Designing a minibinder against a Pseudomonas transcriptional regulator

The target is a transcriptional regulator from Pseudomonas, or possibly one domain of it.

Target sequence: MDIFELLREHVPSRSALARELGVSPQAVDGWRKRKQIPADRVLDIERITSLRVTRYMLRPDIFGVEPRVVE

Starting binder sequence: SSAASEGDSPEFLEKKRKALEKLSKMAEEGGEEIAEAAKAFANIVSENNEKEIRQSFEDIRKALERLPEDTERKKAMMRVLDEIDAIVLQ

The two are predicted to dock like this:
Amino acid sequence: MDIFELLREHVPSRSALARELGVSPQAVDGWRKRKQIPADRVLDIERITSLRVTRYMLRPDIFGVEPRVVE
Amino acid sequence: SSAASEGDSPEFLEKKRKALEKLSKMAEEGGEEIAEAAKAFANIVSENNEKEIRQSFEDIRKALERLPEDTERKKAMMRVLDEIDAIVLQ
């Protein structure tokens, strides 16, 4: 799944995302076009979405694999 | 000759080459976390121009510094970032 398709399920619009992050809508569109979110903003998005969209989903190259839940 | 290097100076292209060589050695000689970090930074260096690399390194450093625990992943990423930053951004 495209990470921006996933984000649409949890943030009502790219304009709303930009507002929550304190960045311009143009910055968010730039990330969408490049299909990559800056590593620092990934942590903010994780917080904004209450862990519904995690750093591991957005940038596994930086943050690695999500730890498994061990029973 | 790749599109990702278009616009970089000859000096920066040489820094890229040196950085990629260092990353390859770190991946070969390091443990699992160092190797994973080296691969991540190799992709960043090879796929981006100088401005994009500088921005990416800044973003990554800020993100890593916000993490509350010094996990092995964080330490490896910081170690590799510091080594490559010294080559490409000095």

All structures and binding outcomes here are computed predictions rather than measurements.

Would you expect the substitution L67H to loosen this binder's hold on the target?

Prediction: Yes, the modelled hold loosens greatly. In the starting design, binder Leu67 sits in a loop and rests against target Leu43. With histidine there, the binder cannot be placed reliably, which suggests that a more polar ring suits this hydrophobic spot poorly.

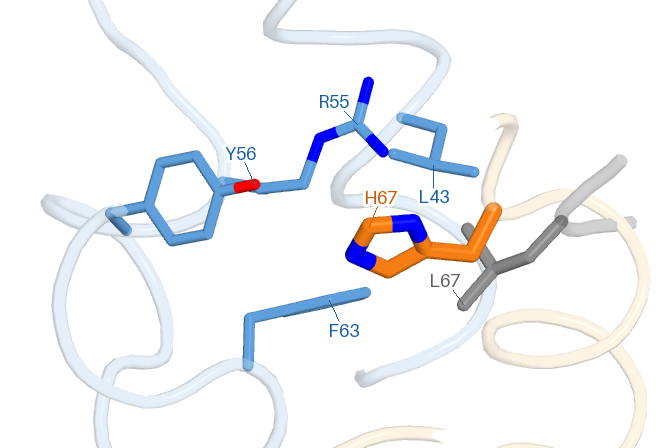
L67H near target Leu43, Arg55, Tyr56 and Phe63, with the old side chain gray, the new one orange and target residues blue. The close-ups each come from a single predicted structure, whose polar contacts are dashed; the text counts only contacts that most of the models share.

If the binder carried R73F, would its binding to the target get stronger?

Prediction: No, it is expected to weaken sharply instead. Arg73, in the binder's fourth helix, hydrogen-bonds to the backbone of target Asp61 and Ile62. A phenylalanine side chain cannot donate such bonds, which may be why no dependable complex emerges.

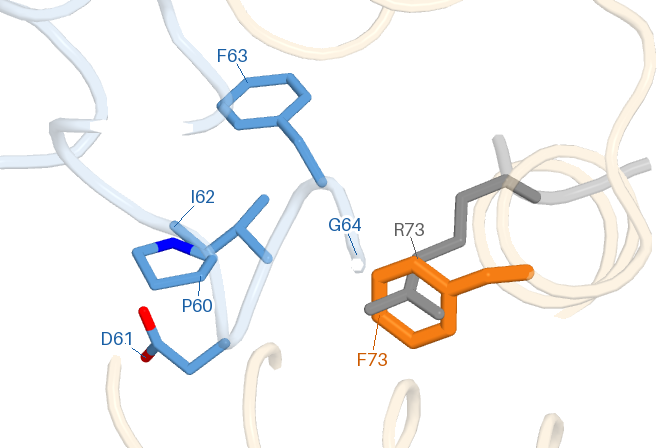
R73F beside the target stretch from Pro60 to Gly64.

Could you let me know whether K51E is likely to hurt the interaction with the target?

Prediction: No, it should actually help, and this variant becomes the current lead. Position 51 lies in the binder's third helix, where neither lysine nor glutamate keeps a lasting contact with the target. The charge is reversed, but the contacts do not explain the gain.

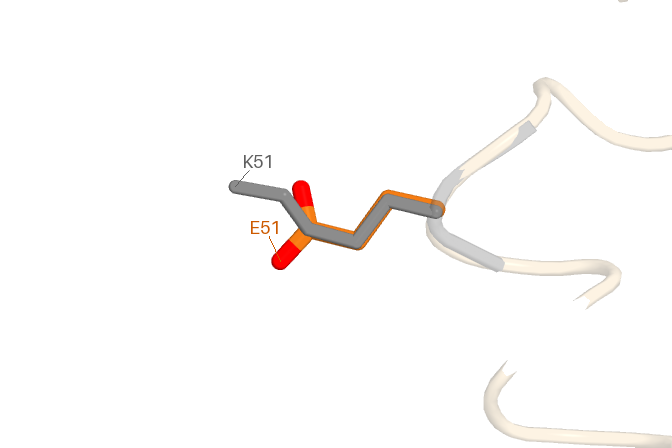
K51E, with no target residue close enough to be drawn.

Would you expect D59Y to loosen the current lead's hold on the target?

Prediction: Yes, the predicted hold is far looser. Binder Asp59, in the third helix, lies against target Pro38, and its backbone hydrogen-bonds to that of target Asp40. The tyrosine variant has no clear binding position, perhaps because the large ring does not fit where the chains run so close.

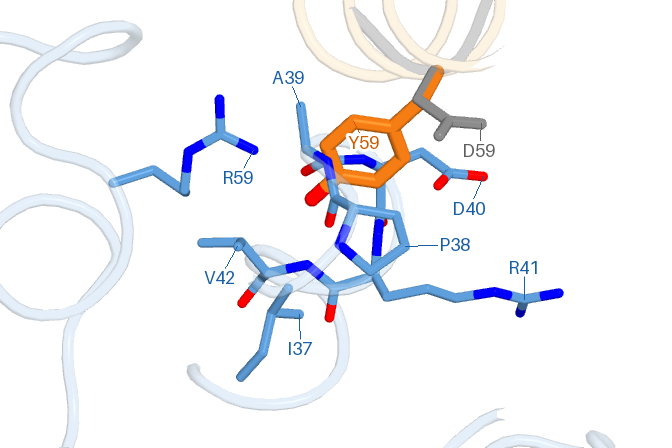
D59Y laid onto the earlier design's pose, near target Pro38, Ala39, Asp40 and their neighbours.

If the current lead carried R66H, would its binding get stronger?

Prediction: No, computed binding becomes much weaker. From the third helix, binder Arg66 hydrogen-bonds to the backbone of target Asp40, touches target Leu43 and forms a salt bridge with target Asp44. Histidine, shorter and mostly uncharged, probably cannot serve this acidic patch, and the binder's placement becomes uncertain.

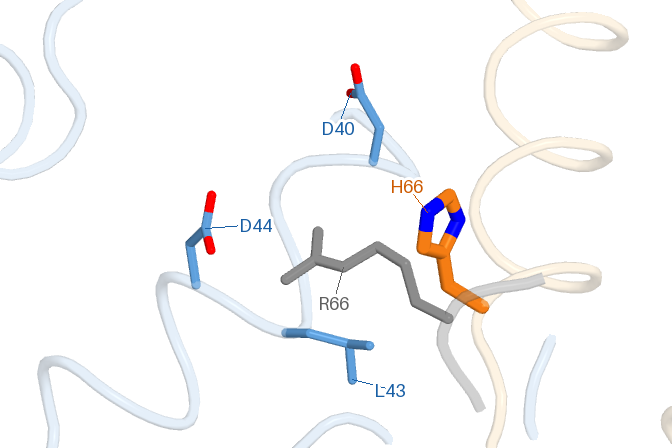
R66H with target Asp40, Leu43 and Asp44.

Could you tell me whether R66N, at the same position, is likely to hurt the interaction?

Prediction: Yes, it likely hurts a great deal, again leaving no trustworthy model of the complex. Asparagine can donate hydrogen bonds, so polarity alone seems insufficient. Like histidine, it lacks the reach and dependable positive charge that arginine brings to target Asp44.

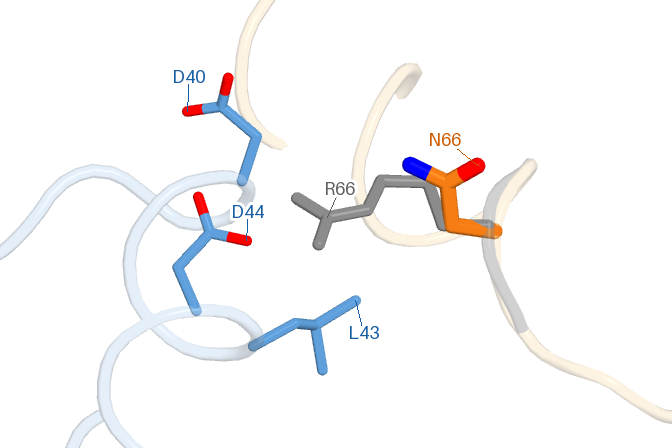
R66N laid onto the earlier design's pose, with target Asp40, Leu43 and Asp44.

Would you expect L67N to loosen the current lead's hold?

Prediction: Yes, it loosens markedly in the model. In the current lead, binder Leu67 touches target Leu43 and Phe63. Asparagine still meets Phe63 and adds a hydrogen bond to target Arg55, but gives up Leu43. Binder Asp59 also loses target Pro38, and binder Arg73 loses its bond to the backbone of target Ile62. Together with the histidine variant, this suggests that hydrophobic fit matters more here than an added polar bond.

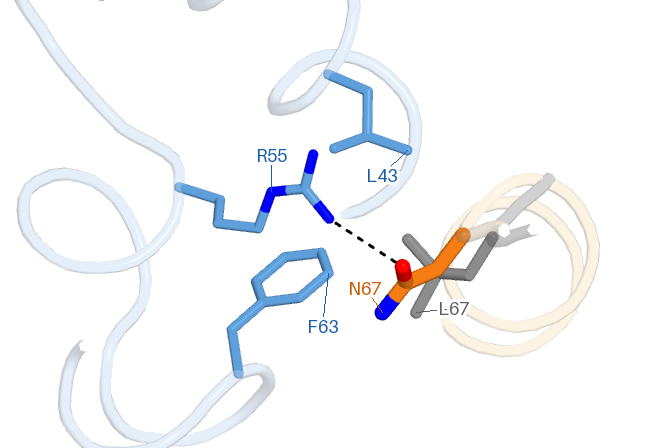
L67N with target Leu43, Arg55 and Phe63.

If the current lead carried R73M, would it bind more strongly?

Prediction: No, it is predicted to bind far more weakly, with no well-defined position on the target. Methionine is long and flexible like arginine, but its side chain cannot donate hydrogen bonds to the backbone of target Asp61 and Ile62. That points to the polar tip of binder Arg73 as the important part.

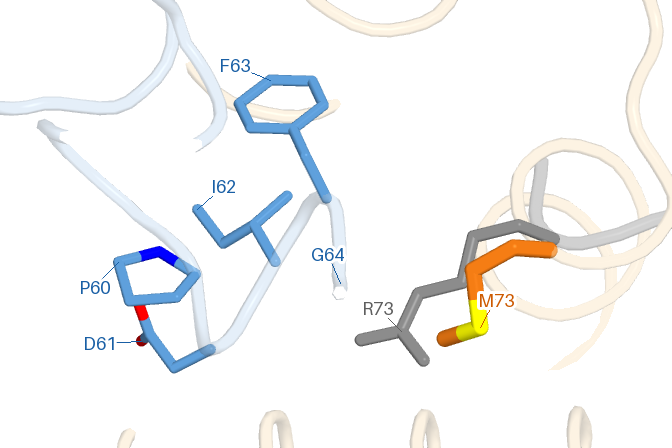
R73M beside target Pro60, Asp61, Ile62, Phe63 and Gly64.

Could you let me know whether I60R is likely to hurt the interaction with the target?

Prediction: Yes, it likely does serious harm. Binder Ile60, in the third helix, nestles against target Ala39 and Ile62. Arginine brings a long, charged side chain to these nonpolar partners, a plausible reason why the variant cannot be placed with confidence.

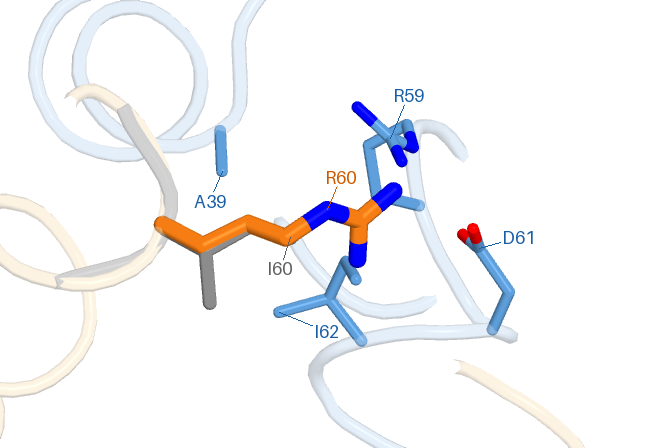
I60R laid onto the earlier design's pose, with target Ala39, Arg59, Asp61 and Ile62.

Would you expect R73F to loosen the hold now that the binder also carries K51E?

Prediction: Yes, the computed hold again loosens greatly, and the arrangement of the complex is uncertain. Glutamate at binder position 51 apparently cannot make up for removing the arginine that bonds to the backbone of target Asp61 and Ile62.

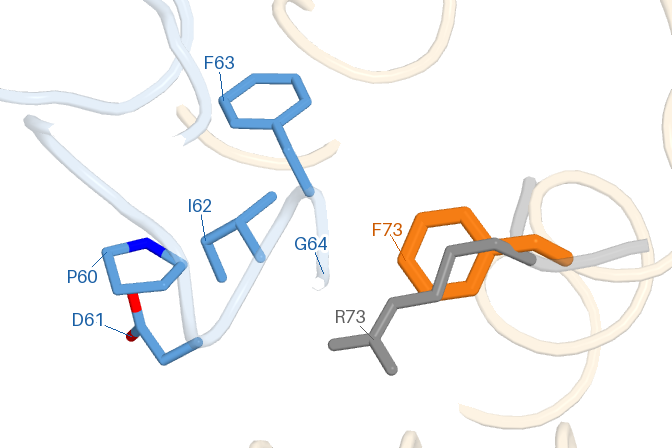
R73F laid onto the earlier design's pose, beside target Pro60 to Gly64.

If the current lead carried D59L, would its binding get stronger?

Prediction: No, it is expected to get much weaker, and no convincing complex forms. Leucine might seem a natural partner for target Pro38, yet it fares poorly, as tyrosine does. Both are bulkier than binder Asp59 and uncharged, so either size or charge could matter near its backbone bond to target Asp40.

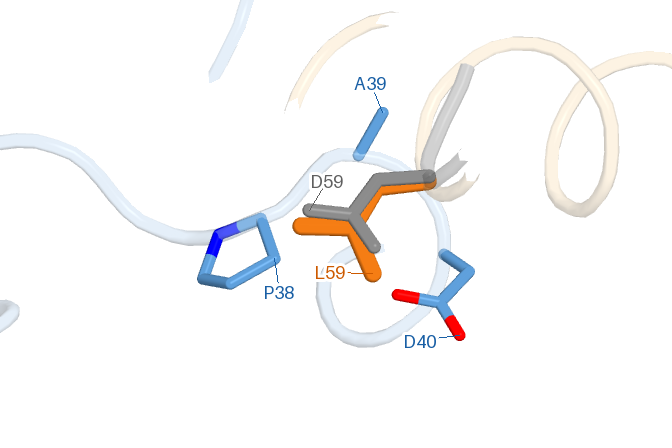
D59L laid onto the earlier design's pose, with target Pro38, Ala39 and Asp40.

Could you tell me whether S56E is likely to hurt the interaction?

Prediction: No, it should improve it. Binder Ser56, in the third helix, has no consistent contact with the target. Glutamate hydrogen-bonds to target Gln36 and forms a salt bridge with target Arg59, although binder Ile60 loses touch with target Ala39. The longer, negative side chain seems to reach partners that serine cannot. This variant, carrying K51E and S56E, becomes the current lead.

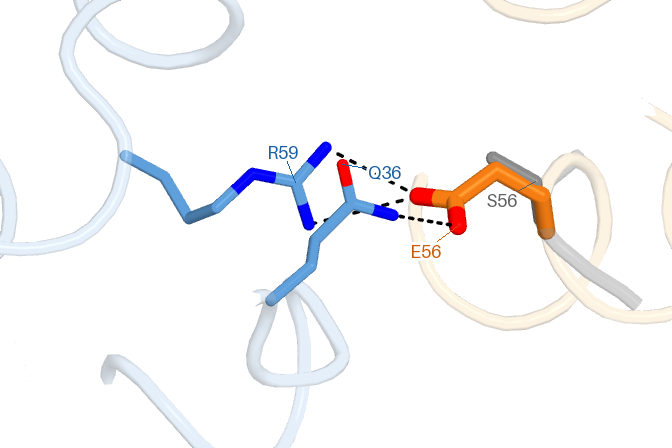
S56E with target Gln36 and Arg59.

Would you expect R73T to loosen the current lead's hold?

Prediction: Yes, the modelled hold is much looser. Binder Arg73 now lies against target Phe63 and Gly64 as well as bonding to the backbone of target Asp61 and Ile62. Threonine keeps no stable contact, probably because it is too short. A new contact between binder Ala63 and target Asp40 does not compensate.

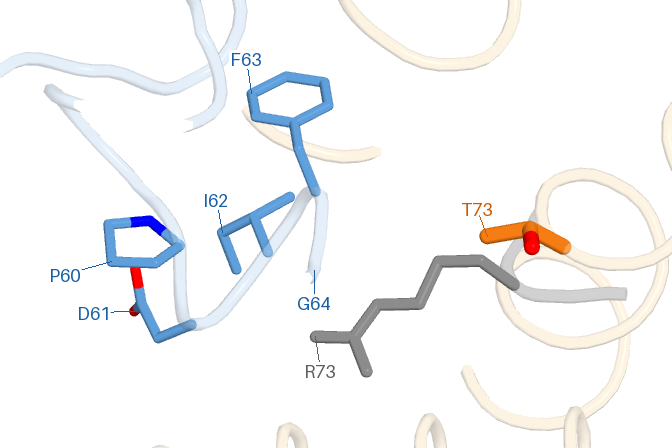
R73T beside the target stretch from Pro60 to Gly64.

If the current lead carried A63L, would its binding get stronger?

Prediction: No, predicted binding drops steeply. Binder Ala63, in the third helix, fits against target Ala39 and Phe63. Leucine keeps both and also reaches target Leu43 and Ile62. However, binder Glu56 loses its bond to target Gln36, and binder Arg66 its salt bridge with target Asp40. Binder Asp59 trades target Pro38 for Ala39 and Asp40, bringing negative charges together. The extra bulk appears to push the interface out of alignment.

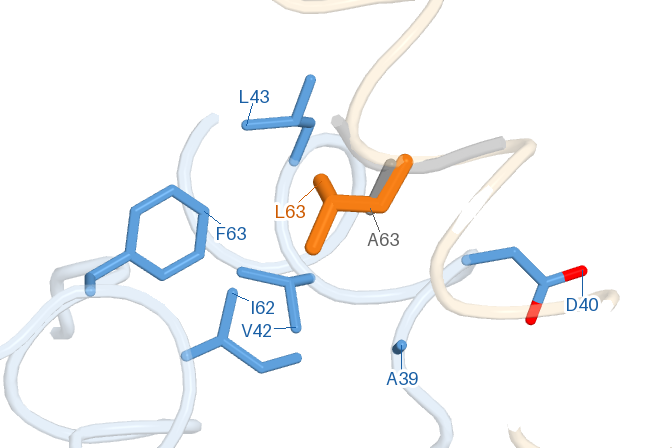
A63L among target Ala39, Asp40, Val42, Leu43, Ile62 and Phe63.

Could you let me know whether I60W is likely to hurt the interaction?

Prediction: Yes, it likely hurts severely. Binder Ile60 rests on target Ile62, whereas the tryptophan variant finds no reliable binding position. Tryptophan is hydrophobic but shares arginine's poor result, so excess size may be the common problem.

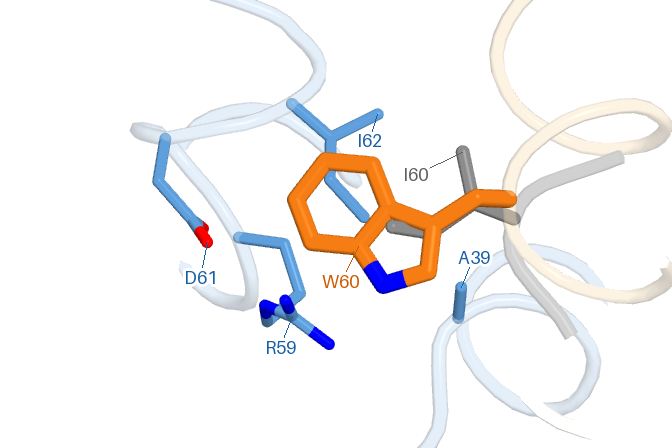
I60W with target Ala39, Arg59, Asp61 and Ile62.

Would you expect N49S to loosen the current lead's hold?

Prediction: No, the computed hold is about unchanged, and the substitution is not kept. Neither asparagine nor the smaller serine at this binder loop position engages the target steadily, which fits the neutral result.

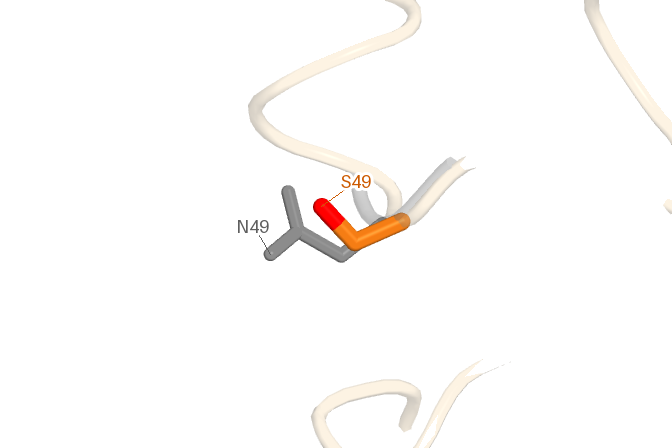
N49S, with no target residue near enough to be shown.

If the current lead carried A63F, would it bind more strongly?

Prediction: No, it is predicted to bind far more weakly. The new ring meets target Val42, Leu43 and Phe63 but gives up alanine's contact with target Ala39. As with leucine, binder Glu56 loses its bond to target Gln36, binder Arg66 loses its salt bridge with target Asp40, and binder Asp59 moves from target Pro38 to Ala39. Binder Ala40 now touches target Ile62, while binder Glu56 comes near the like charge of target Asp61. Again, a larger side chain seems to displace its neighbours.

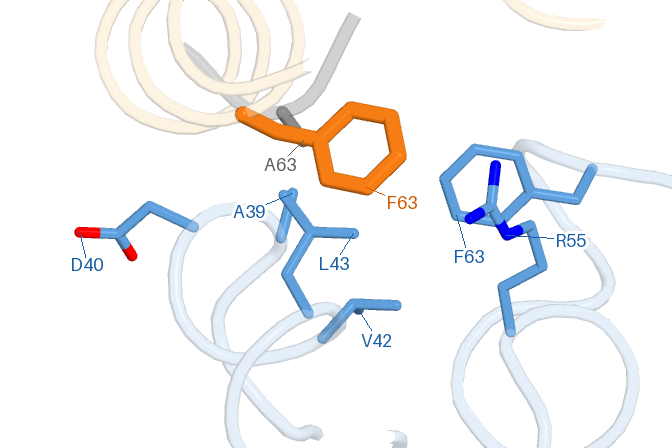
A63F among target Ala39, Asp40, Val42, Leu43, Arg55 and Phe63.

Could you tell me whether E65K is likely to hurt the interaction?

Prediction: No, the interaction probably stays about the same, and the current lead stands. Although binder position 65 is next to Arg66 in the third helix, neither glutamate nor lysine makes lasting contact with the target, which may be why reversing the charge matters little.

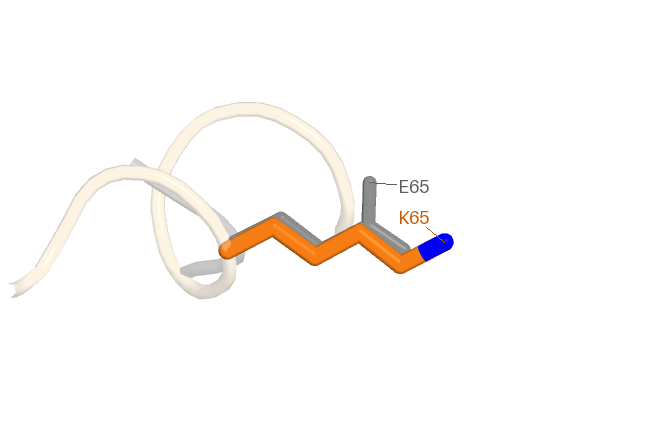
E65K, with no target residue close enough to appear.

The best design overall carries K51E and S56E. It is predicted to bind far better than the starting design, and its interface is modelled with confidence.

Final binder sequence: SSAASEGDSPEFLEKKRKALEKLSKMAEEGGEEIAEAAKAFANIVSENNEEEIRQEFEDIRKALERLPEDTERKKAMMRVLDEIDAIVLQ

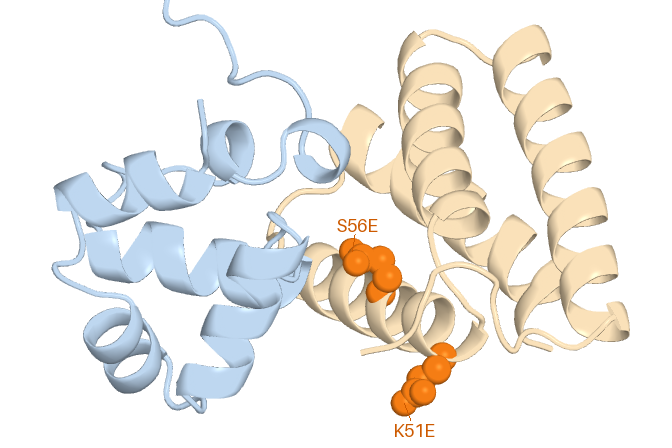
The whole final complex, with the target pale blue, the binder pale orange and the side chains changed by K51E and S56E as orange spheres.

What does this target want from a binder? The predictions favor an interface carried by the binder's third and fourth helices and the loop between them, with a closely fitting nonpolar centre. Binder Ile60 and Met77 meet target Ile62, binder Ala63 meets target Ala39 and Phe63, and binder Leu67 meets target Leu43. Among the residues tried, position 63 does best with small alanine, and positions 60 and 67 with medium-sized aliphatic side chains.

Around that centre, they favor long, charged side chains with matching partners: binder Arg66 for target Asp40 and Asp44, binder Arg73 for the backbone of target Asp61 and Ile62, and binder Glu56 for target Gln36 and Arg59. Binder Asp59 is best kept beside target Pro38, and binder Glu51 is favored for reasons the contacts do not show. Binder Asn48 bonds to target Arg34 and binder Lys62 touches target Asp40, though these positions, like Met77, are untested.

The predictions argue against replacing either interface arginine, putting a polar residue at binder position 67, or adding bulk at binder positions 59, 60 and 63. A side chain that touches more of the target can still lower predicted affinity, so each substitution is best judged by what happens to the whole interface.